The target is a DUF2185 domain-containing protein from a Xanthomonadales bacterium.

Target sequence: MSSKPFRLQPEQLRPIVVGYGGGIATDRIMKDGARIGYCYREHPDSAVDSGWRFFAGDESQAYVDDPTHLAYYDLNTIANYDPDIVTVIESGVGEAFERDASGQWVAIKD

Starting nanobody, numbered sequentially along the chain: QVQLVESGGGVVQAGGSLRLSCAASGSGVIIKAEAWYRQAPGNVRRLVAAIKTEDGSTNYEDSVRGRFTISRDNAENTVSLQMNSLKPEDTAIYYCNVVYQELDSQELRESWGQGTQVTVSS

All structures and effects on binding described here are computed predictions, not measurements.

The first design makes the swaps V99T/Q106P in the binder's CDR3, and predicted affinity is higher. T99 rests against target V48, as the valine does. Q106 reaches target F6, L13, Y73 and T77 and hydrogen-bonds to Y81 and the L8 backbone, whereas proline touches only F6 and Y73. A stiffer loop may repay the lost hydrogen bonds, though neither swap can be credited alone. This becomes the working design.

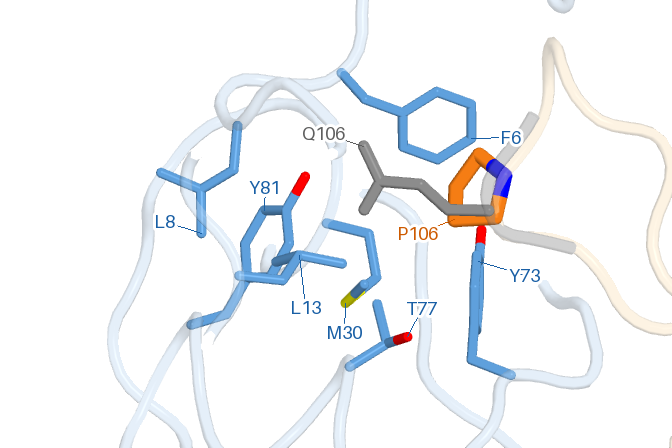
Q106P near target F6, L8, Y73 and Y81, with the old side chain in gray, the new one in orange and target residues in blue. These views use one predicted model apiece and draw its polar contacts as dashes; the text counts only contacts that most of the models share.

With K52M/E54S in CDR2, predicted affinity is about the same. Binder position 52 trades a hydrogen bond to the backbone of target G19 for nonpolar contact with V48, while the short serine at 54 loses the glutamate's contact with target V18. Gains and losses may cancel, and the working design stays as it is.

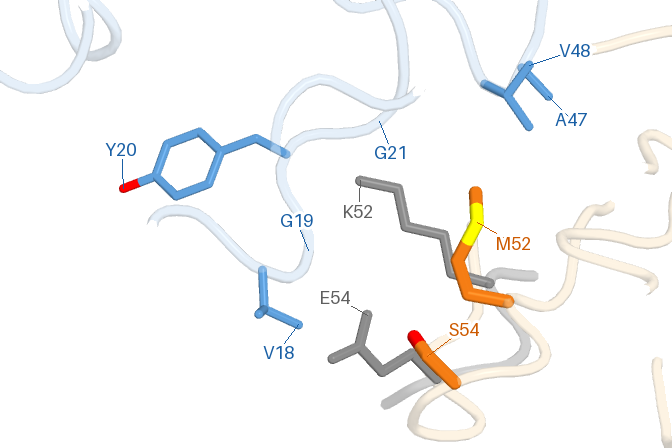
K52M/E54S beside target V18, G19 and V48.

Pairing a CDR2 and a CDR3 swap, E54I/T99Y is predicted to weaken binding. Isoleucine keeps the contact with target V18, and tyrosine stays on target V48 while also touching and hydrogen-bonding to S46. These contacts do not explain the drop, although the ring may be too bulky for a site that accommodates threonine. Neither swap is kept.

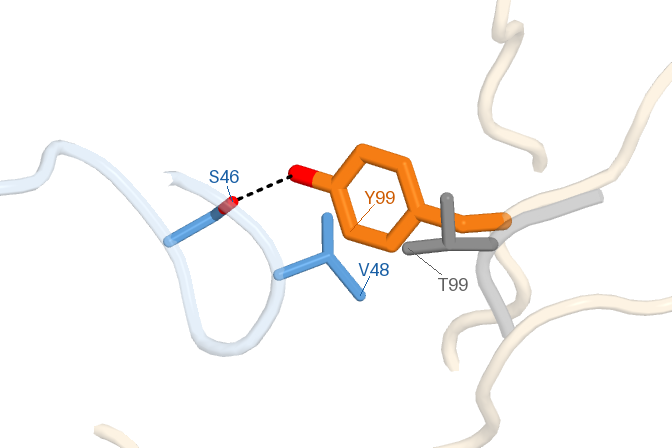
T99Y with target S46 and V48.

The single CDR3 swap L108V lowers predicted affinity. Like leucine, valine lies against Y72 and Y73 on a target strand and makes a main-chain hydrogen bond with Y72. Elsewhere, however, binder Y37 loses its hydrogen bond to the backbone of target A47, so the shorter, beta-branched side chain may shift how the nanobody sits. Leucine stays.

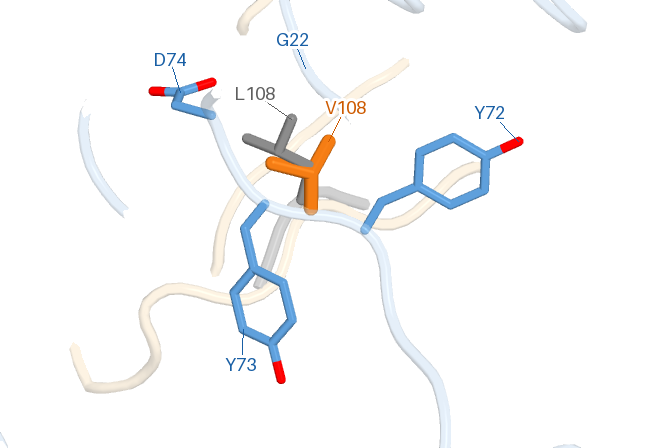
L108V next to target Y72 and Y73.

E54F/E107F puts aromatic rings in CDR2 and CDR3, and predicted affinity is far lower. In the working design, E54 touches target V18 and E107 lies against target F6, A71 and Y73. The variant cannot be placed reliably on the target, so there are no new contacts to interpret. Either ring might crowd its site, and both are dropped.

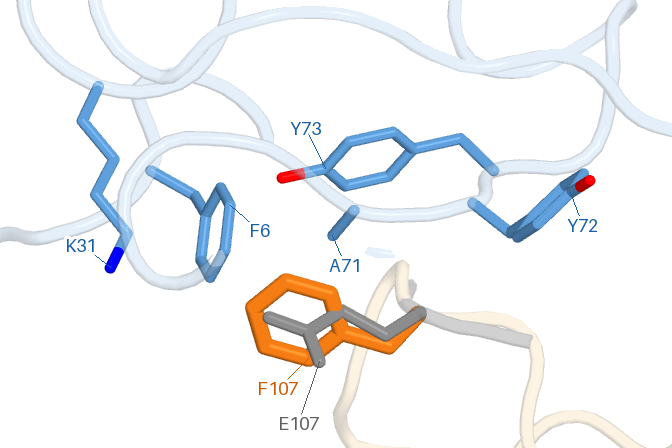
E107F among target F6, A71 and Y73.

In CDR1, K32Y is predicted to strengthen binding. Lysine forms a salt bridge with target D74; tyrosine hydrogen-bonds to that aspartate and lies against both it and V48. The likely advantage is that tyrosine still offers D74 a polar partner while covering nonpolar surface nearby. Y32 joins the working design.

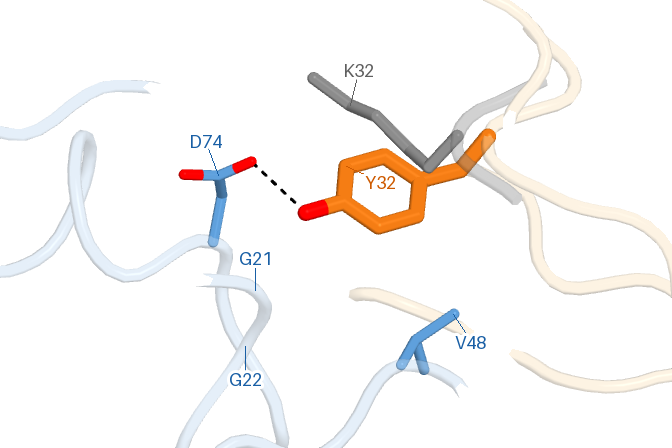
K32Y beside target V48 and D74.

The next design carries L108E in CDR3, and its predicted affinity falls sharply. Leucine sits against target Y72 and Y73, backbone bonded to backbone at Y72, but with glutamate no dependable binding arrangement emerges. Burying a charge against those aromatic residues is probably costly. The working design keeps L108.

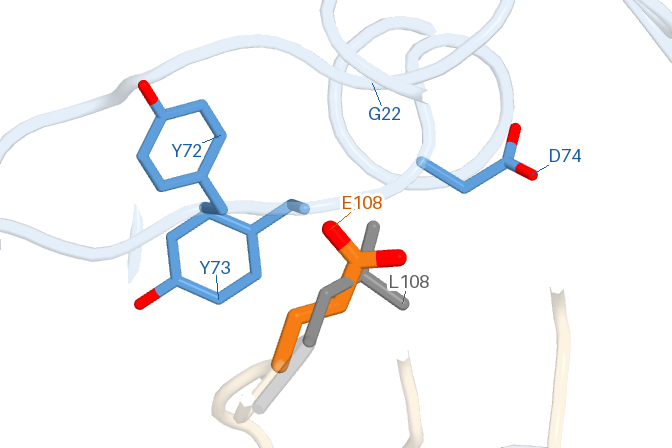
L108E laid onto the earlier design's pose, near target Y72, Y73 and D74.

Combining K52M/E107V across CDR2 and CDR3 raises predicted affinity. Binder K52 only grazes target G19 at this stage, while methionine settles against V48. Valine at 107 meets the same target residues as glutamate, F6, A71 and Y73, and plausibly suits that largely nonpolar patch better. K52M made no net difference alongside E54S, which hints at a role for E107V without isolating it. Both swaps are carried forward.

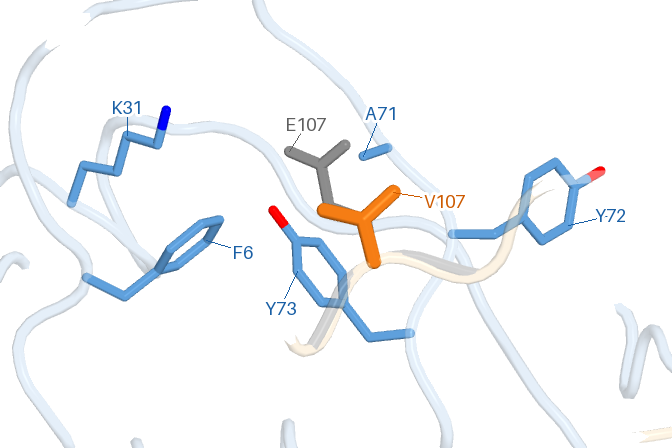
E107V with target F6, A71 and Y73.

Y32R/P106W, in CDR1 and CDR3, is predicted to weaken binding greatly. It replaces both the tyrosine that engages target V48 and D74 and the proline that rests on target F6 and Y73. The modelled complex is too uncertain to show what the new side chains do or which matters more. The design is set aside.

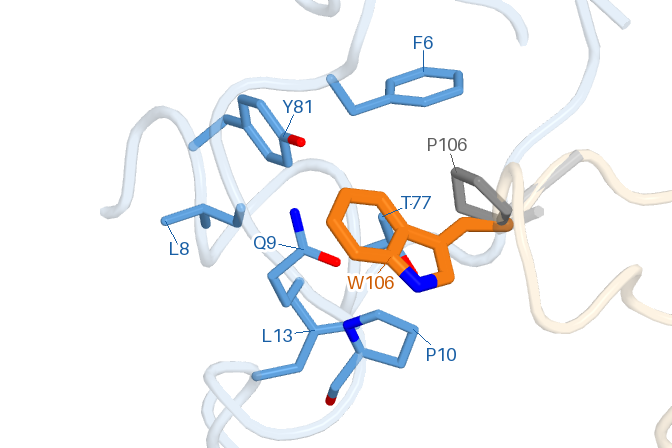
P106W near target F6, L8, L13 and Y81.

E34M/P106Q changes CDR1 and restores the original glutamine in CDR3; predicted affinity is lower. Binder position 34 has no consistent contact with the target as either residue. Glutamine keeps proline's contacts with target F6 and Y73, adds L13 and T77, and regains its hydrogen bonds to Y81 and the L8 backbone. Proline's hold on loop shape may be worth more than these contacts, though M34 could also act indirectly. Neither swap is adopted.

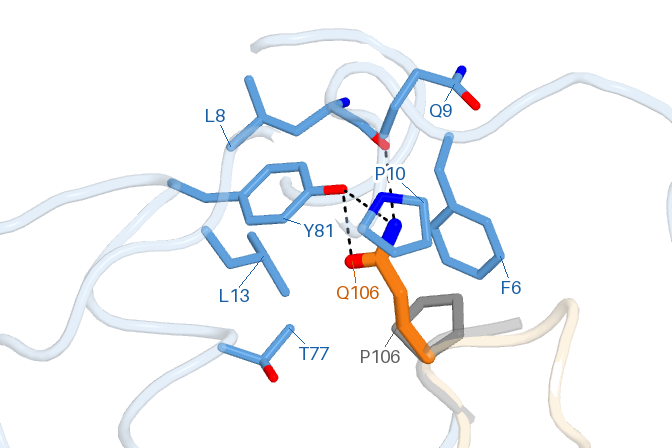
P106Q beside target F6, L8, L13, T77 and Y81.

The CDR3 pair T99V/R109L leaves predicted affinity essentially level. Valine and threonine are similar in shape and both touch target V48, while binder position 109 makes no lasting contact as arginine or leucine. Size therefore seems to matter more than the hydroxyl at 99, which points tentatively to proline as the source of the first design's gain. The working design retains T99 and R109.

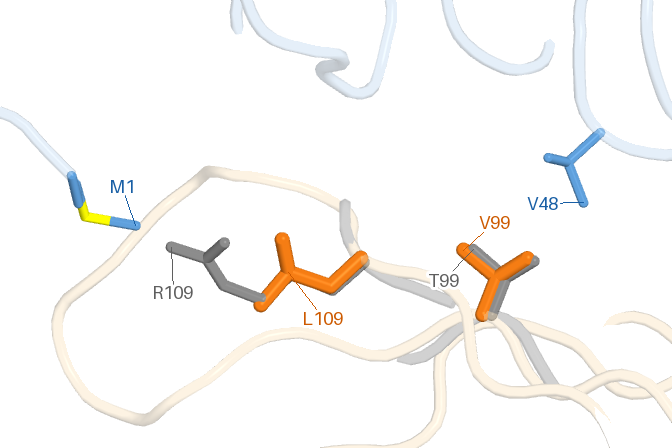
T99V/R109L with target M1 and V48.

For Y32L/V107I, in CDR1 and CDR3, predicted affinity is much lower. Leucine has no hydroxyl to offer target D74, and it also loses the tyrosine's packing against that residue and V48. Isoleucine at 107 preserves valine's contacts with target F6, A71 and Y73, so position 32 is the likelier cause. The pair is discarded.

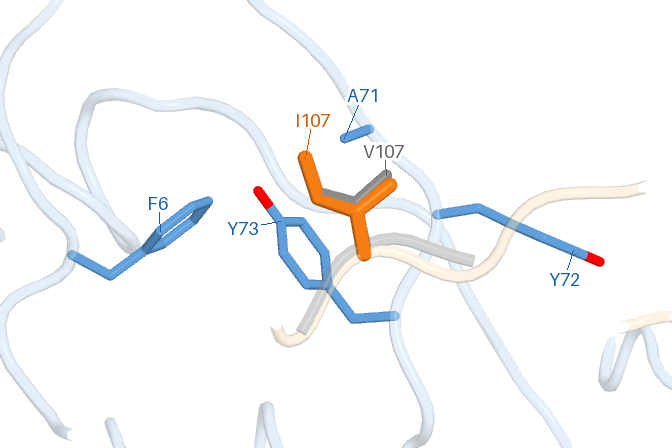
V107I among target F6, A71, Y72 and Y73.

T99M/P106F enlarges two CDR3 side chains and is predicted to weaken binding severely. Methionine keeps the contact with target V48 and adds Y72. Phenylalanine extends beyond target F6 and Y73 to L8, Q9, P10, L13, T77 and Y81, but binder V107 loses touch with F6. The added bulk may displace the loop, so that broader contact comes with a poorer fit. T99 and P106 remain.

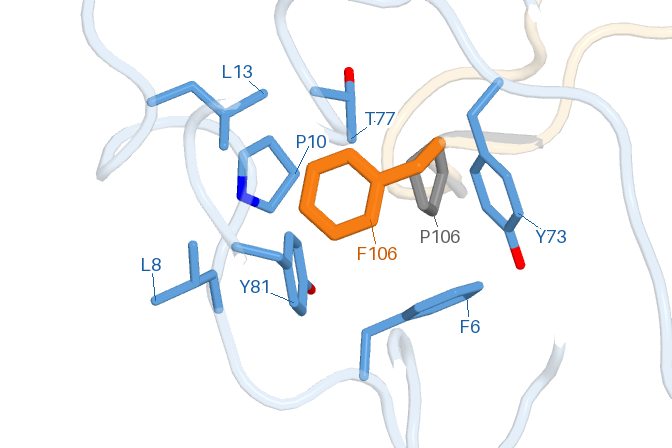
P106F near target F6, P10, L13, Y73 and Y81.

Made alone in CDR1, Y32R gives lower predicted affinity. Although arginine could in principle pair with target D74, it forms no stable contact, and the tyrosine's hydrogen bond to D74 and packing on V48 are gone. Since the original lysine does form a salt bridge, positive charge alone appears not to guarantee one here. Tyrosine is retained.

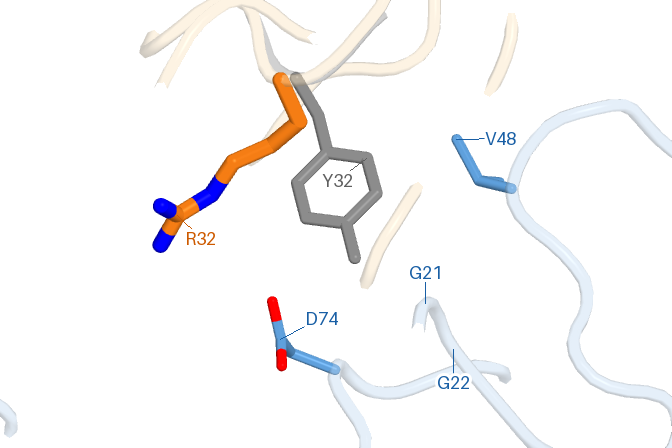
Y32R next to target G21, G22, V48 and D74.

With Y32W/T99Q in CDR1 and CDR3, predicted affinity drops steeply. Tryptophan still covers target V48 and D74 but lacks the tyrosine's hydrogen bond. Glutamine stays against target V48 and adds hydrogen bonds to its backbone and to S46. The missing bond to D74, extra bulk at either position, or both could be responsible. The working design is unchanged.

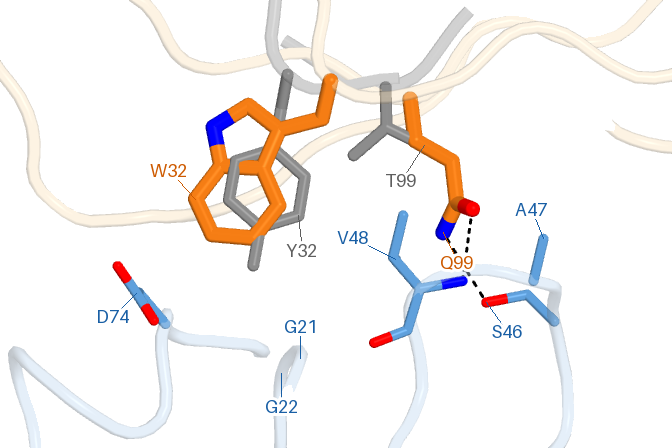
Y32W/T99Q with target S46, V48 and D74.

On its own, the CDR3 swap V107I makes no appreciable difference to predicted affinity. Both side chains lie against target F6, A71 and Y73, a patch that seems to accept the extra carbon without rewarding it. This implicates Y32L in the large loss seen with Y32L/V107I. Valine stays in the working design.

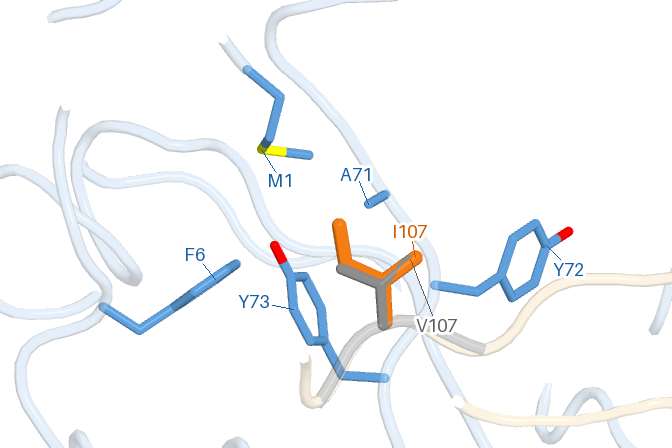
V107I beside target M1, F6, A71 and Y73.

P106A/V107A trims neighbouring CDR3 residues and is predicted to weaken binding. A106 keeps proline's contacts with target F6 and Y73, but A107 reaches only Y73, losing valine's contacts with F6 and A71. An underfilled patch and a more flexible loop could each contribute. Neither alanine is kept.

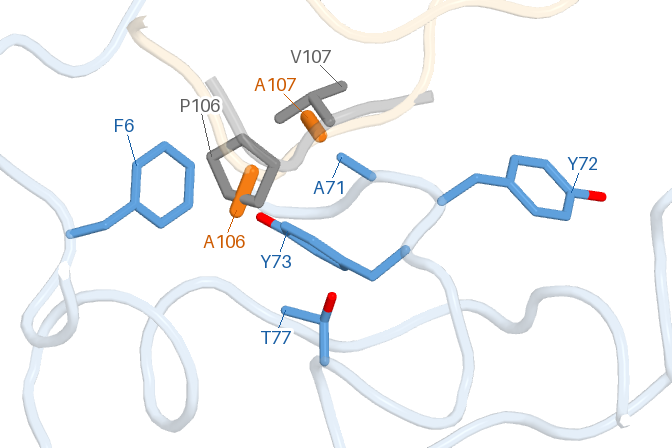
P106A/V107A near target F6, A71 and Y73.

The best design overall carries K32Y/K52M/V99T/Q106P/E107V. Its predicted affinity is far higher than that of the starting nanobody, and its interface is modelled with confidence.

Final sequence: QVQLVESGGGVVQAGGSLRLSCAASGSGVIIYAEAWYRQAPGNVRRLVAAIMTEDGSTNYEDSVRGRFTISRDNAENTVSLQMNSLKPEDTAIYYCNVTYQELDSPVLRESWGQGTQVTVSS

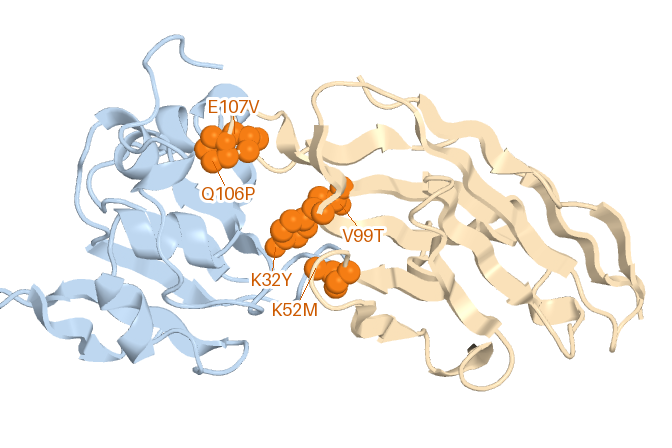
The whole final complex, with the target in pale blue, the binder in pale orange and the side chains that differ from the start as orange spheres.

Against this target, the predictions favor a compact, nonpolar stretch of CDR3 over F6 and the A71 to Y73 strand. Binder position 106 does best in designs with proline, even though glutamine and phenylalanine reach more of the target. Position 107 suits valine or isoleucine. At 108, leucine packs against target Y72 and Y73 and pairs its backbone with Y72; shortening it to valine is unfavorable, and charging it with glutamate much more so.

Around target V48 and D74, the predictions favor tyrosine at binder position 32, the only residue tried there that combines packing with a hydrogen bond to D74. A small branched residue at 99, threonine or valine, also rests on target V48, as does methionine at 52 in the best design, while binder framework residue L47 covers target A47. The main things to avoid are losing Y32 or L108 and adding bulk in CDR3: every design with a larger residue at 99, or an aromatic at 106 or 107, has lower predicted affinity, although each also carries a second swap. A close fit appears to count for more here than additional contacts.